# Designing a minibinder for dUTP diphosphatase

The target is dUTP diphosphatase from Corynebacterium flavescens.

Target sequence: MPPMQVKYKALSDRTIPPRRAHEDDAGTDLGLPRGIRVPVGGTVTADLEIAVAVPKGCGGFVLPRSSTGFKYDCSLSNTVGVIDSGYRGSIKIKIRNNGDKPAVFERGQYLVQMIILPIITTSWAEVEALDATARDTAGFGSSGL

Starting binder sequence: MNWTPEEKALRRELKKLLRRVIRRAKRNGDSPNAIATFQRILAGVDGENTVYIEAYYKLFKYALSQ

Co-folded model of the target and the binder:
């Protein structure tokens, strides 16, 4: 089966195209459009300058890359980034430097990945009557309303 | 449901992971939308297809290792 196409929009002329290293990789790598410096003990928000149209019924989950990790003792500040299917804003990541040296990341580095998975969603509808069940012996006719 | 013992165990482990994820997300100040999403996934674990359960298990196990 061909993979589902996911559309993205470059929000600047510096946006790094998303990349899959292999067809079977669980995630899609997202790259830094601009270099950043994270001071010791600091946290920096990096704008990836990309919008992703996550398919309806799915969520986009943003995590550190598994194979190369951060070069420094850095981590994402949030547990897992969540991109709703209706979100069209830029994807931003917060990077915390847990190490003892300033961390420098350059344009073009792929620090995070996005994994798209189905999410159970619900909507609620008010109705005048509910379906009869085996436990409901009152009859579910017009007179039972 | 007629889950195998292995499939039932995977669901139990995913629920444990998700509870830890939710606790960490609250401590980290993750957005209310993110926390609600994790709670929704947790609530649906017993009814979800095992393939997606495996994918979520890998995702959240990796997230907690970070």

All structures and binding outcomes described here are computed predictions, and none has been measured.

## Helix 3 and the target's strands

What does Ala55Gln do in the binder's helix 3, where alanine rests against target Leu117?

Prediction: The mutant is about level in silico with the parent sequence, the best design so far, and the edit is not kept. Gln55 also touches Leu117, suggesting room for a longer, polar side chain.

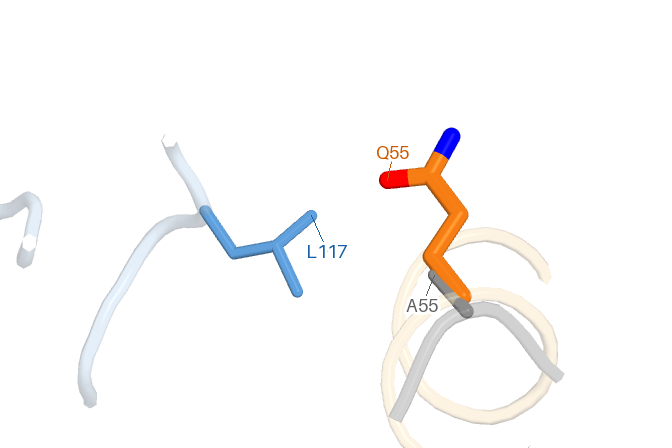
Ala55Gln beside target Leu117, with the old side chain gray, the new one orange and target residues blue. Only one of the repeated predictions is pictured each time, with dashes for its possible hydrogen bonds; some don't hold up in repeat predictions, and the text doesn't count them.

Binder Phe60, further along helix 3, contacts target Val80. How does Phe60Tyr fare?

Prediction: This mutant is far less likely to bind, by the model, and cannot be placed reliably on the target. Tyrosine adds only a hydroxyl, so the site is probably too tight or too nonpolar for that group.

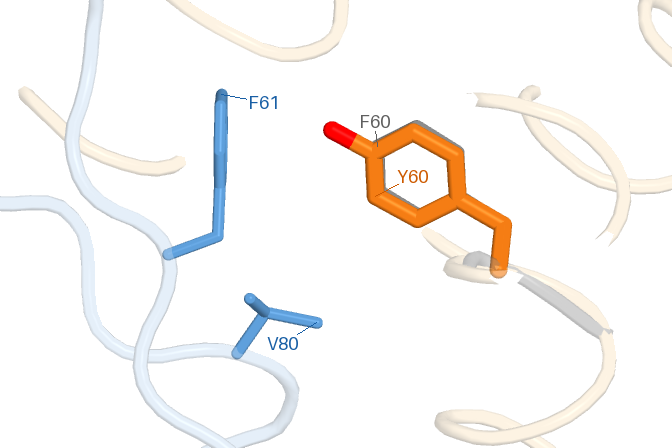
Phe60Tyr laid onto the parent sequence's pose, near target Phe61 and Val80.

What follows from Leu59Lys, at a helix 3 leucine that lies against target Phe61, Leu63 and Ile115?

Prediction: Predicted affinity falls steeply, and no dependable bound arrangement emerges. The likely cause is the cost of burying a charge among hydrophobic side chains that offer it no partner.

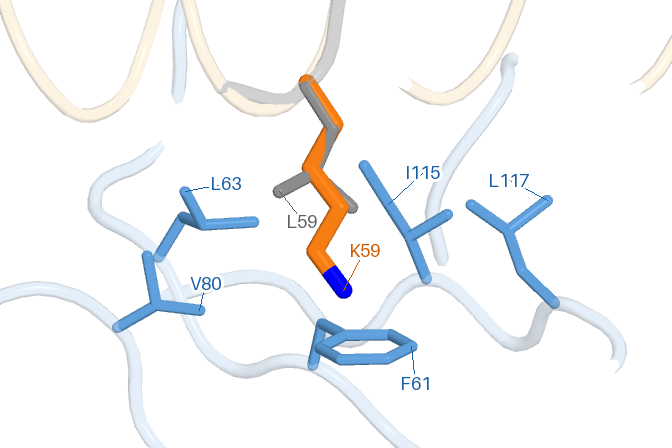
Leu59Lys superimposed on the parent sequence's pose, among target Phe61, Leu63, Val80, Ile115 and Leu117.

## Helices 1 and 2 around target Thr79

In helix 1, the backbone of binder Ala25 hydrogen-bonds to target Thr79. What happens with Ala25Leu?

Prediction: The modelled interface deteriorates sharply, leaving the binder's position uncertain. A backbone hydrogen bond needs a close approach, which the bulk of leucine may prevent.

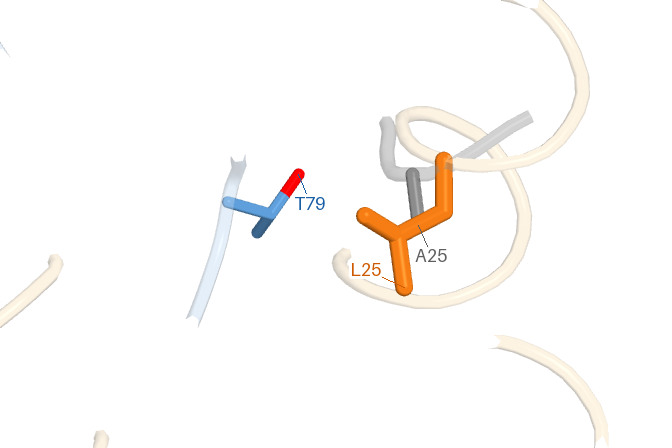
Ala25Leu overlaid on the parent sequence's pose, next to target Thr79.

How does the binder respond to Phe38His in helix 2, where the ring meets target Val80 and Val82?

Prediction: It underperforms the parent sequence in silico by a wide margin, with no trustworthy bound structure. Histidine is aromatic but smaller and more polar, so it probably covers the valines poorly.

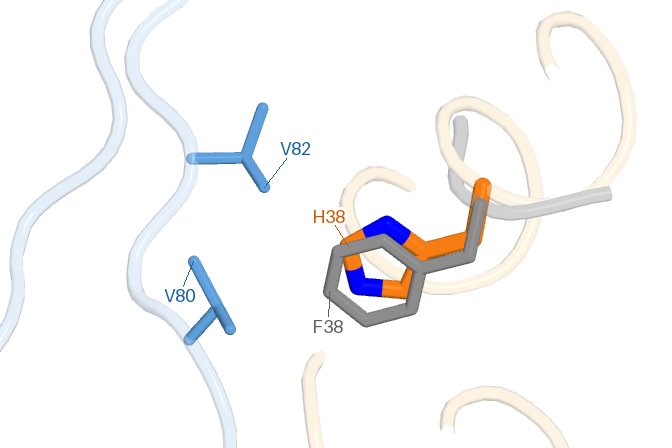
Phe38His with target Val80 and Val82.

Binder Asn28, in helix 1, hydrogen-bonds to target Thr79 and the backbone of target Ser77. What does Asn28Gln change?

Prediction: Predicted affinity falls. Gln28 keeps those bonds, but the backbone bond from binder Ala25 to target Thr79 disappears. The extra methylene may nudge the helix away from the target's loop.

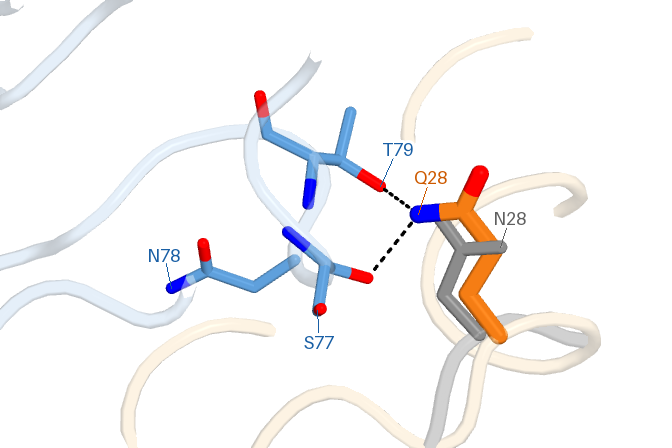
Asn28Gln alongside target Ser77, Asn78 and Thr79.

## The flank around target Leu117 and Ile120

What do Arg24Lys, Arg40Tyr and Ala55Gln do together? Binder Arg24 in helix 1 leans on target Thr79, Arg40 in helix 2 grazes target Ile119, Ile120 and Thr121, and Ala55 meets target Leu117.

Prediction: By the model, binding becomes much less likely, and the new contacts cannot be assigned. Ala55Gln was neutral alone, which casts suspicion on the arginine replacements without distinguishing between them.

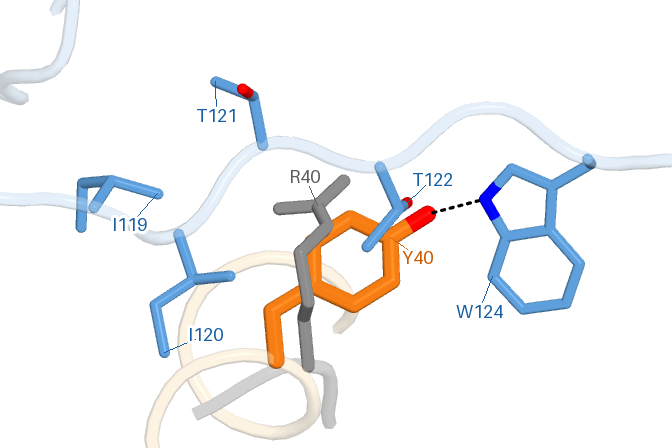
Arg40Tyr near target Ile119, Ile120, Thr121, Thr122 and Trp124.

What about Ala55Arg, which puts a charge in place of the binder alanine touching target Leu117?

Prediction: Predicted affinity is essentially unchanged, so the starting design remains the parent sequence. Arg55 still contacts Leu117, while binder Asn28 loses its bond to the target's Ser77 backbone. With alanine, glutamine and arginine all tolerated, position 55 is probably partly open to solvent.

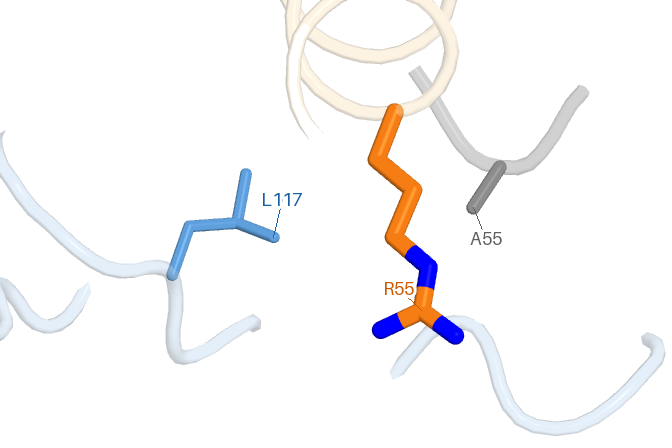
Ala55Arg next to target Leu117.

In helix 3, binder Tyr56 contacts target Phe61 and Leu117 and hydrogen-bonds to the target's Pro118 backbone, while binder Phe60 meets target Val80. How do Tyr56Leu and Phe60Tyr fare as a pair?

Prediction: The mutant falls far behind in silico, and its placement is unresolved. Phe60Tyr alone produced a large drop too, so the effect of losing the Tyr56 ring and its hydrogen bond stays unknown.

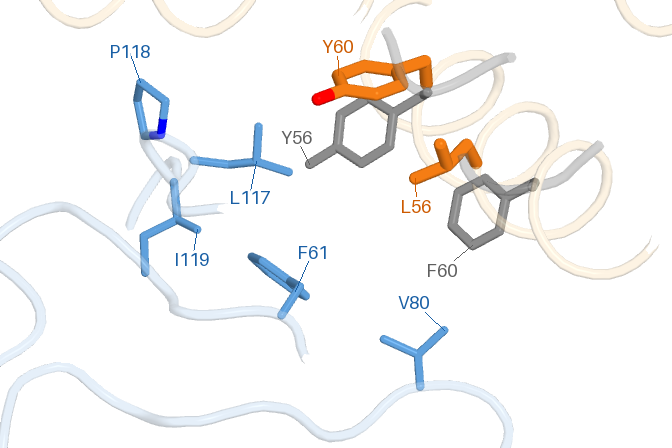
Tyr56Leu and Phe60Tyr with target Phe61, Val80, Leu117, Pro118 and Ile119.

What comes of Val45Thr, Gly47Leu and Ala55Gln? Binder Val45 and Gly47, in helix 2, have no lasting contact with the target, and Ala55 sits against target Leu117.

Prediction: The modelled interface improves, and all three edits enter the parent sequence. Leu47 reaches target Ile120, Gln55 stays on Leu117, and Thr45 finds no consistent partner. Binder Asn28 loses its bond to the target's Ser77 backbone. The added hydrophobic contact is a plausible explanation, as is a steadier helix without glycine, but no single edit can be credited.

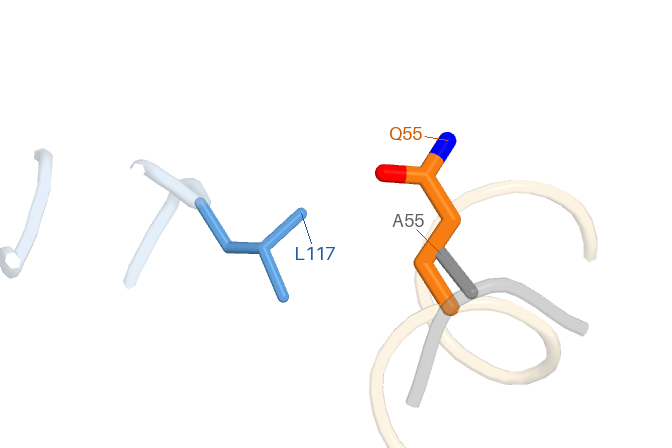
Ala55Gln, one of this mutant's edits, beside target Leu117.

## The ends of helix 3 and the core between them

Binder Tyr62, late in helix 3, now touches target Leu63 and Pro64 and hydrogen-bonds to the target backbone at Pro64 and Ser66. What is the effect of Tyr62Phe?

Prediction: Predicted affinity rises, and the edit is carried forward. Phe62 gives up the hydrogen bonds and lies against target Leu63, Pro64 and Ser66. A hydroxyl must shed water to enter an interface, and here its bonds may not have repaid that cost.

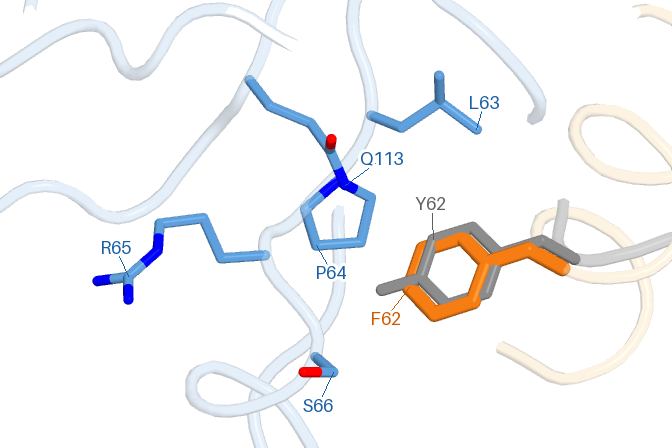
Tyr62Phe among target Leu63, Pro64, Arg65, Ser66 and Gln113.

How do Arg40Lys and Glu48Leu perform? Binder Arg40 now rests on target Ile119, and Glu48, in the loop before helix 3, on target Ile120.

Prediction: This mutant outperforms the parent sequence in silico and takes its place. Leu48 contacts target Pro118 as well as Ile120, whereas Lys40 only brushes Ile119. Leucine plausibly suits this nonpolar patch better than a carboxylate does, though neither edit is tested alone.

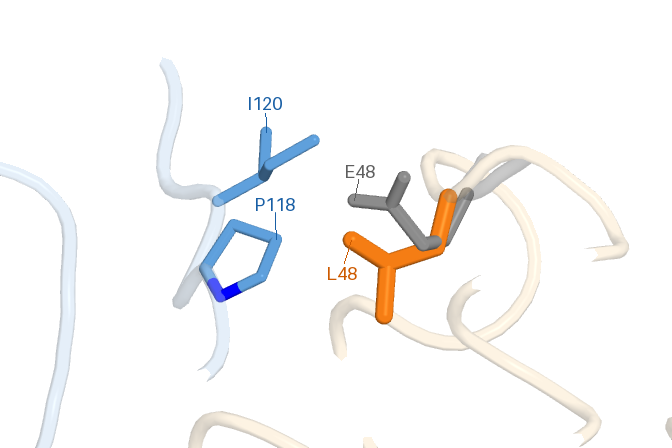
Glu48Leu with target Pro118 and Ile120.

Binder Phe38 covers target Val80 and Val82, and binder Leu59 now meets target Phe61, Leu63, Val80 and Ile115. What results from Phe38His with Leu59Gln?

Prediction: Computed affinity drops a long way, and no convincing complex forms. Phe38His already caused a large loss alone, so the share due to Gln59 is unclear. Both edits put polar groups against a hydrophobic surface, which is probably the difficulty.

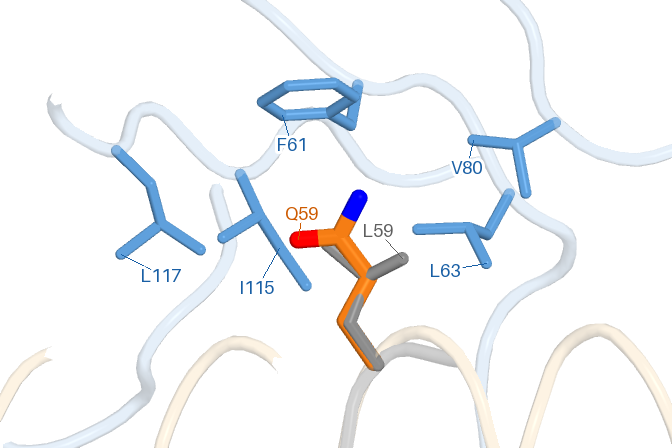
Leu59Gln laid onto the parent sequence's pose, facing target Phe61, Leu63, Val80, Ile115 and Leu117.

What does Leu47Phe do at the end of helix 2, where the binder's leucine touches target Ile120?

Prediction: The model finds binding about as likely as before, and Leu47 stays. Phe47 also contacts Ile120, suggesting that the ring adds little to what leucine already supplies.

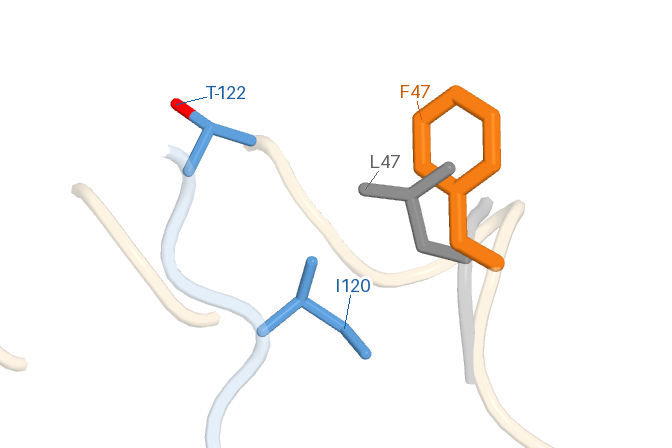
Leu47Phe near target Ile120 and Thr122.

In helix 3, binder Phe62 lies on target Leu63, Pro64 and Ser66, while Ala63 just reaches target Leu63, Thr79 and Val80. What happens with Phe62Leu and Ala63Val?

Prediction: The modelled interface deteriorates. Leu62 keeps Leu63 and Ser66 but misses Pro64, and Val63 presses on Thr79 and Val80. Binder Leu59 and Phe60 both lose target Val80, and Leu59 also loses target Ile115. The branched valine may prop the helix away, or leucine may fill the ring's space poorly.

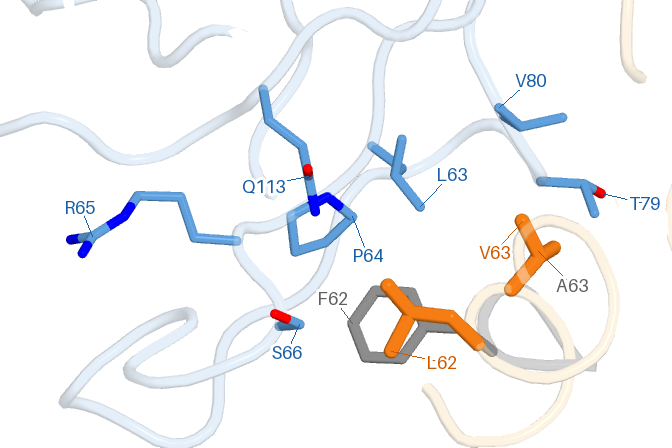
Phe62Leu and Ala63Val with target Leu63, Pro64, Ser66, Thr79 and Val80.

## The target's loops at Ser66, Thr79 and Asp84

How do Asn33Asp, Leu47Val and Phe62His fare together? Binder Asn33, in helix 2, hydrogen-bonds to target Asp84, Leu47 contacts target Ile120, and Phe62 meets target Leu63, Pro64 and Ser66.

Prediction: The mutant is less likely to bind, by the model. Asp33 has no stable target contact, perhaps because Asp84 repels it. Val47 retains Ile120, and His62 touches Leu63 and Ser66 while bonding to the Pro64 backbone. Binder Lys40 settles onto target Ile119. Charge repulsion and a more polar ring at position 62 could both contribute.

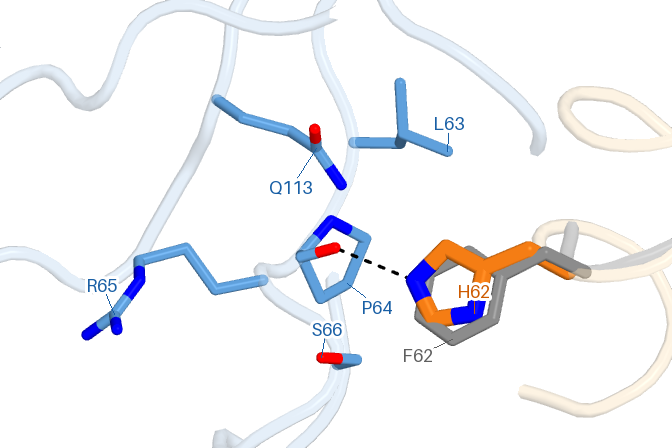
Phe62His beside target Leu63, Pro64, Arg65, Ser66 and Gln113.

Binder Asp30, in the loop after helix 1, contacts target Asn78 and Thr79 and hydrogen-bonds to the latter's backbone and side chain. Binder Phe62 rests on target Leu63, Pro64 and Ser66, and Ala63 skims target Leu63, Thr79 and Val80. What follows from Asp30Arg, Phe62Tyr and Ala63Arg?

Prediction: Predicted affinity plunges, and the complex is too uncertain for contacts to be read. Arginine's side chain cannot accept hydrogen bonds as aspartate's does, Arg63 may crowd the interface, and Tyr62 reverses an earlier gain. Any of these could be responsible in part.

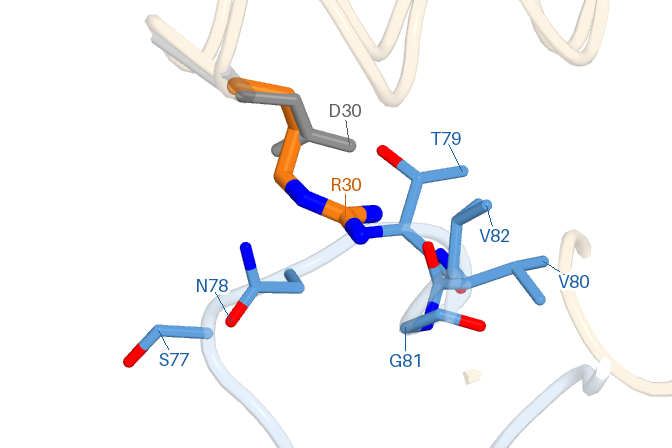
Asp30Arg overlaid on the parent sequence's pose, along target Ser77 to Val82.

What do Asn28Gln and Asp30Gln do, given that both original binder residues hydrogen-bond to target Thr79 and Asp30 also lies against target Asn78?

Prediction: The pair underperforms in silico. Gln28 bonds to target Thr79 and the Ser77 backbone. Both glutamines touch Asn78, and Gln30 bonds to its backbone but lets go of Thr79. Binder Thr37 replaces Asn33 in bonding to target Asp84, binder Lys40 gains target Thr121, and binder Leu59 and Phe60 lose target Val80. The longer side chains may shift the binder, gaining polar contacts at the expense of core packing.

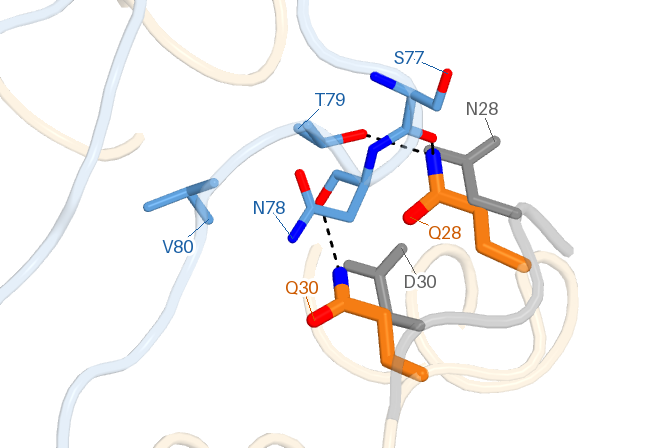
Asn28Gln and Asp30Gln with target Ser77, Asn78, Thr79 and Val80.

What is the effect of Ala25Ser, Ala34Gln and Phe62Met? Binder Ala25 now only grazes target Thr79, Ala34 in helix 2 sits on target Val82, and Phe62 contacts target Leu63, Pro64 and Ser66.

Prediction: Binding becomes less likely, by the model. Ser25 still grazes Thr79, Gln34 keeps Val82 and bonds to the target's Val80 backbone, and Met62 holds only Leu63. Binder Lys40 gains target Thr121, but the hydrogen bonds from binder Asp30 to target Thr79 and from binder Asn33 to target Asp84 vanish. Added bulk at position 34 may displace those neighbors, and losing the ring at 62 may also matter.

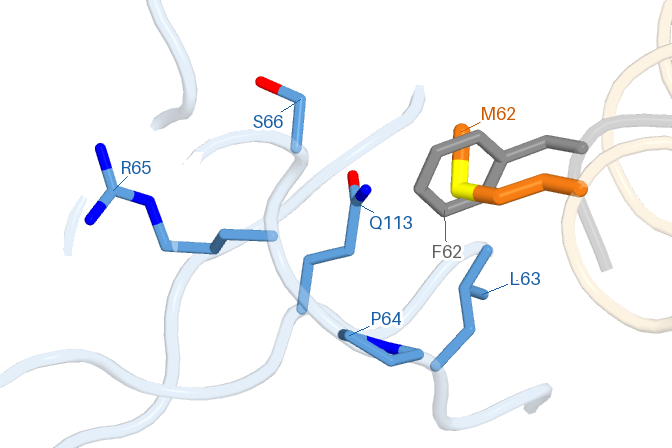
Phe62Met near target Leu63, Pro64, Arg65, Ser66 and Gln113.

## The whole interface

The best design overall is the mutant that introduces Arg40Lys and Glu48Leu on top of Val45Thr, Gly47Leu, Ala55Gln and Tyr62Phe. It far outperforms the starting design in silico, and its interface is predicted with confidence.

Final binder sequence: MNWTPEEKALRRELKKLLRRVIRRAKRNGDSPNAIATFQKILAGTDLLNTVYIEQYYKLFKFALSQ

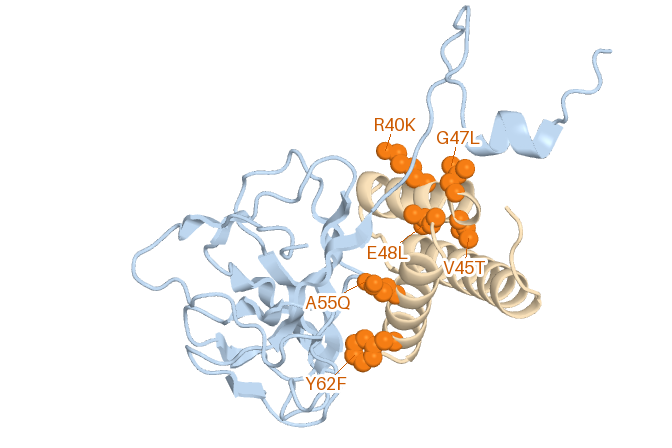
The final complex, with the target pale blue, the binder pale orange and side chains that differ from the start as orange spheres.

The predictions favor a hydrophobic core, with binder Phe38, Ile41, Tyr56, Leu59 and Phe60 covering the target surface around Phe61, Leu63, Val80, Val82, Ile115 and Leu117. At one edge they prefer phenylalanine at binder position 62, even over a tyrosine that makes hydrogen bonds. At the other they favor designs with nonpolar side chains at binder positions 47 and 48, near target Pro118 and Ile120, although those gains come from combined edits. Leucine or phenylalanine serves at 47, and position 55 accepts small, polar or positively charged residues.

Against the target's loops, the favored side chains are short and polar: binder Asn28 and Asp30 for target Thr79, and binder Asn33 for target Asp84. The clearest things to avoid in the binder are added polarity at 38, 59 or 60, bulk at 25 and extra length at 28. Less certainly, because the edits come in groups, the predictions also disfavor a negative charge at 33 and larger side chains at 30, 34 and 63.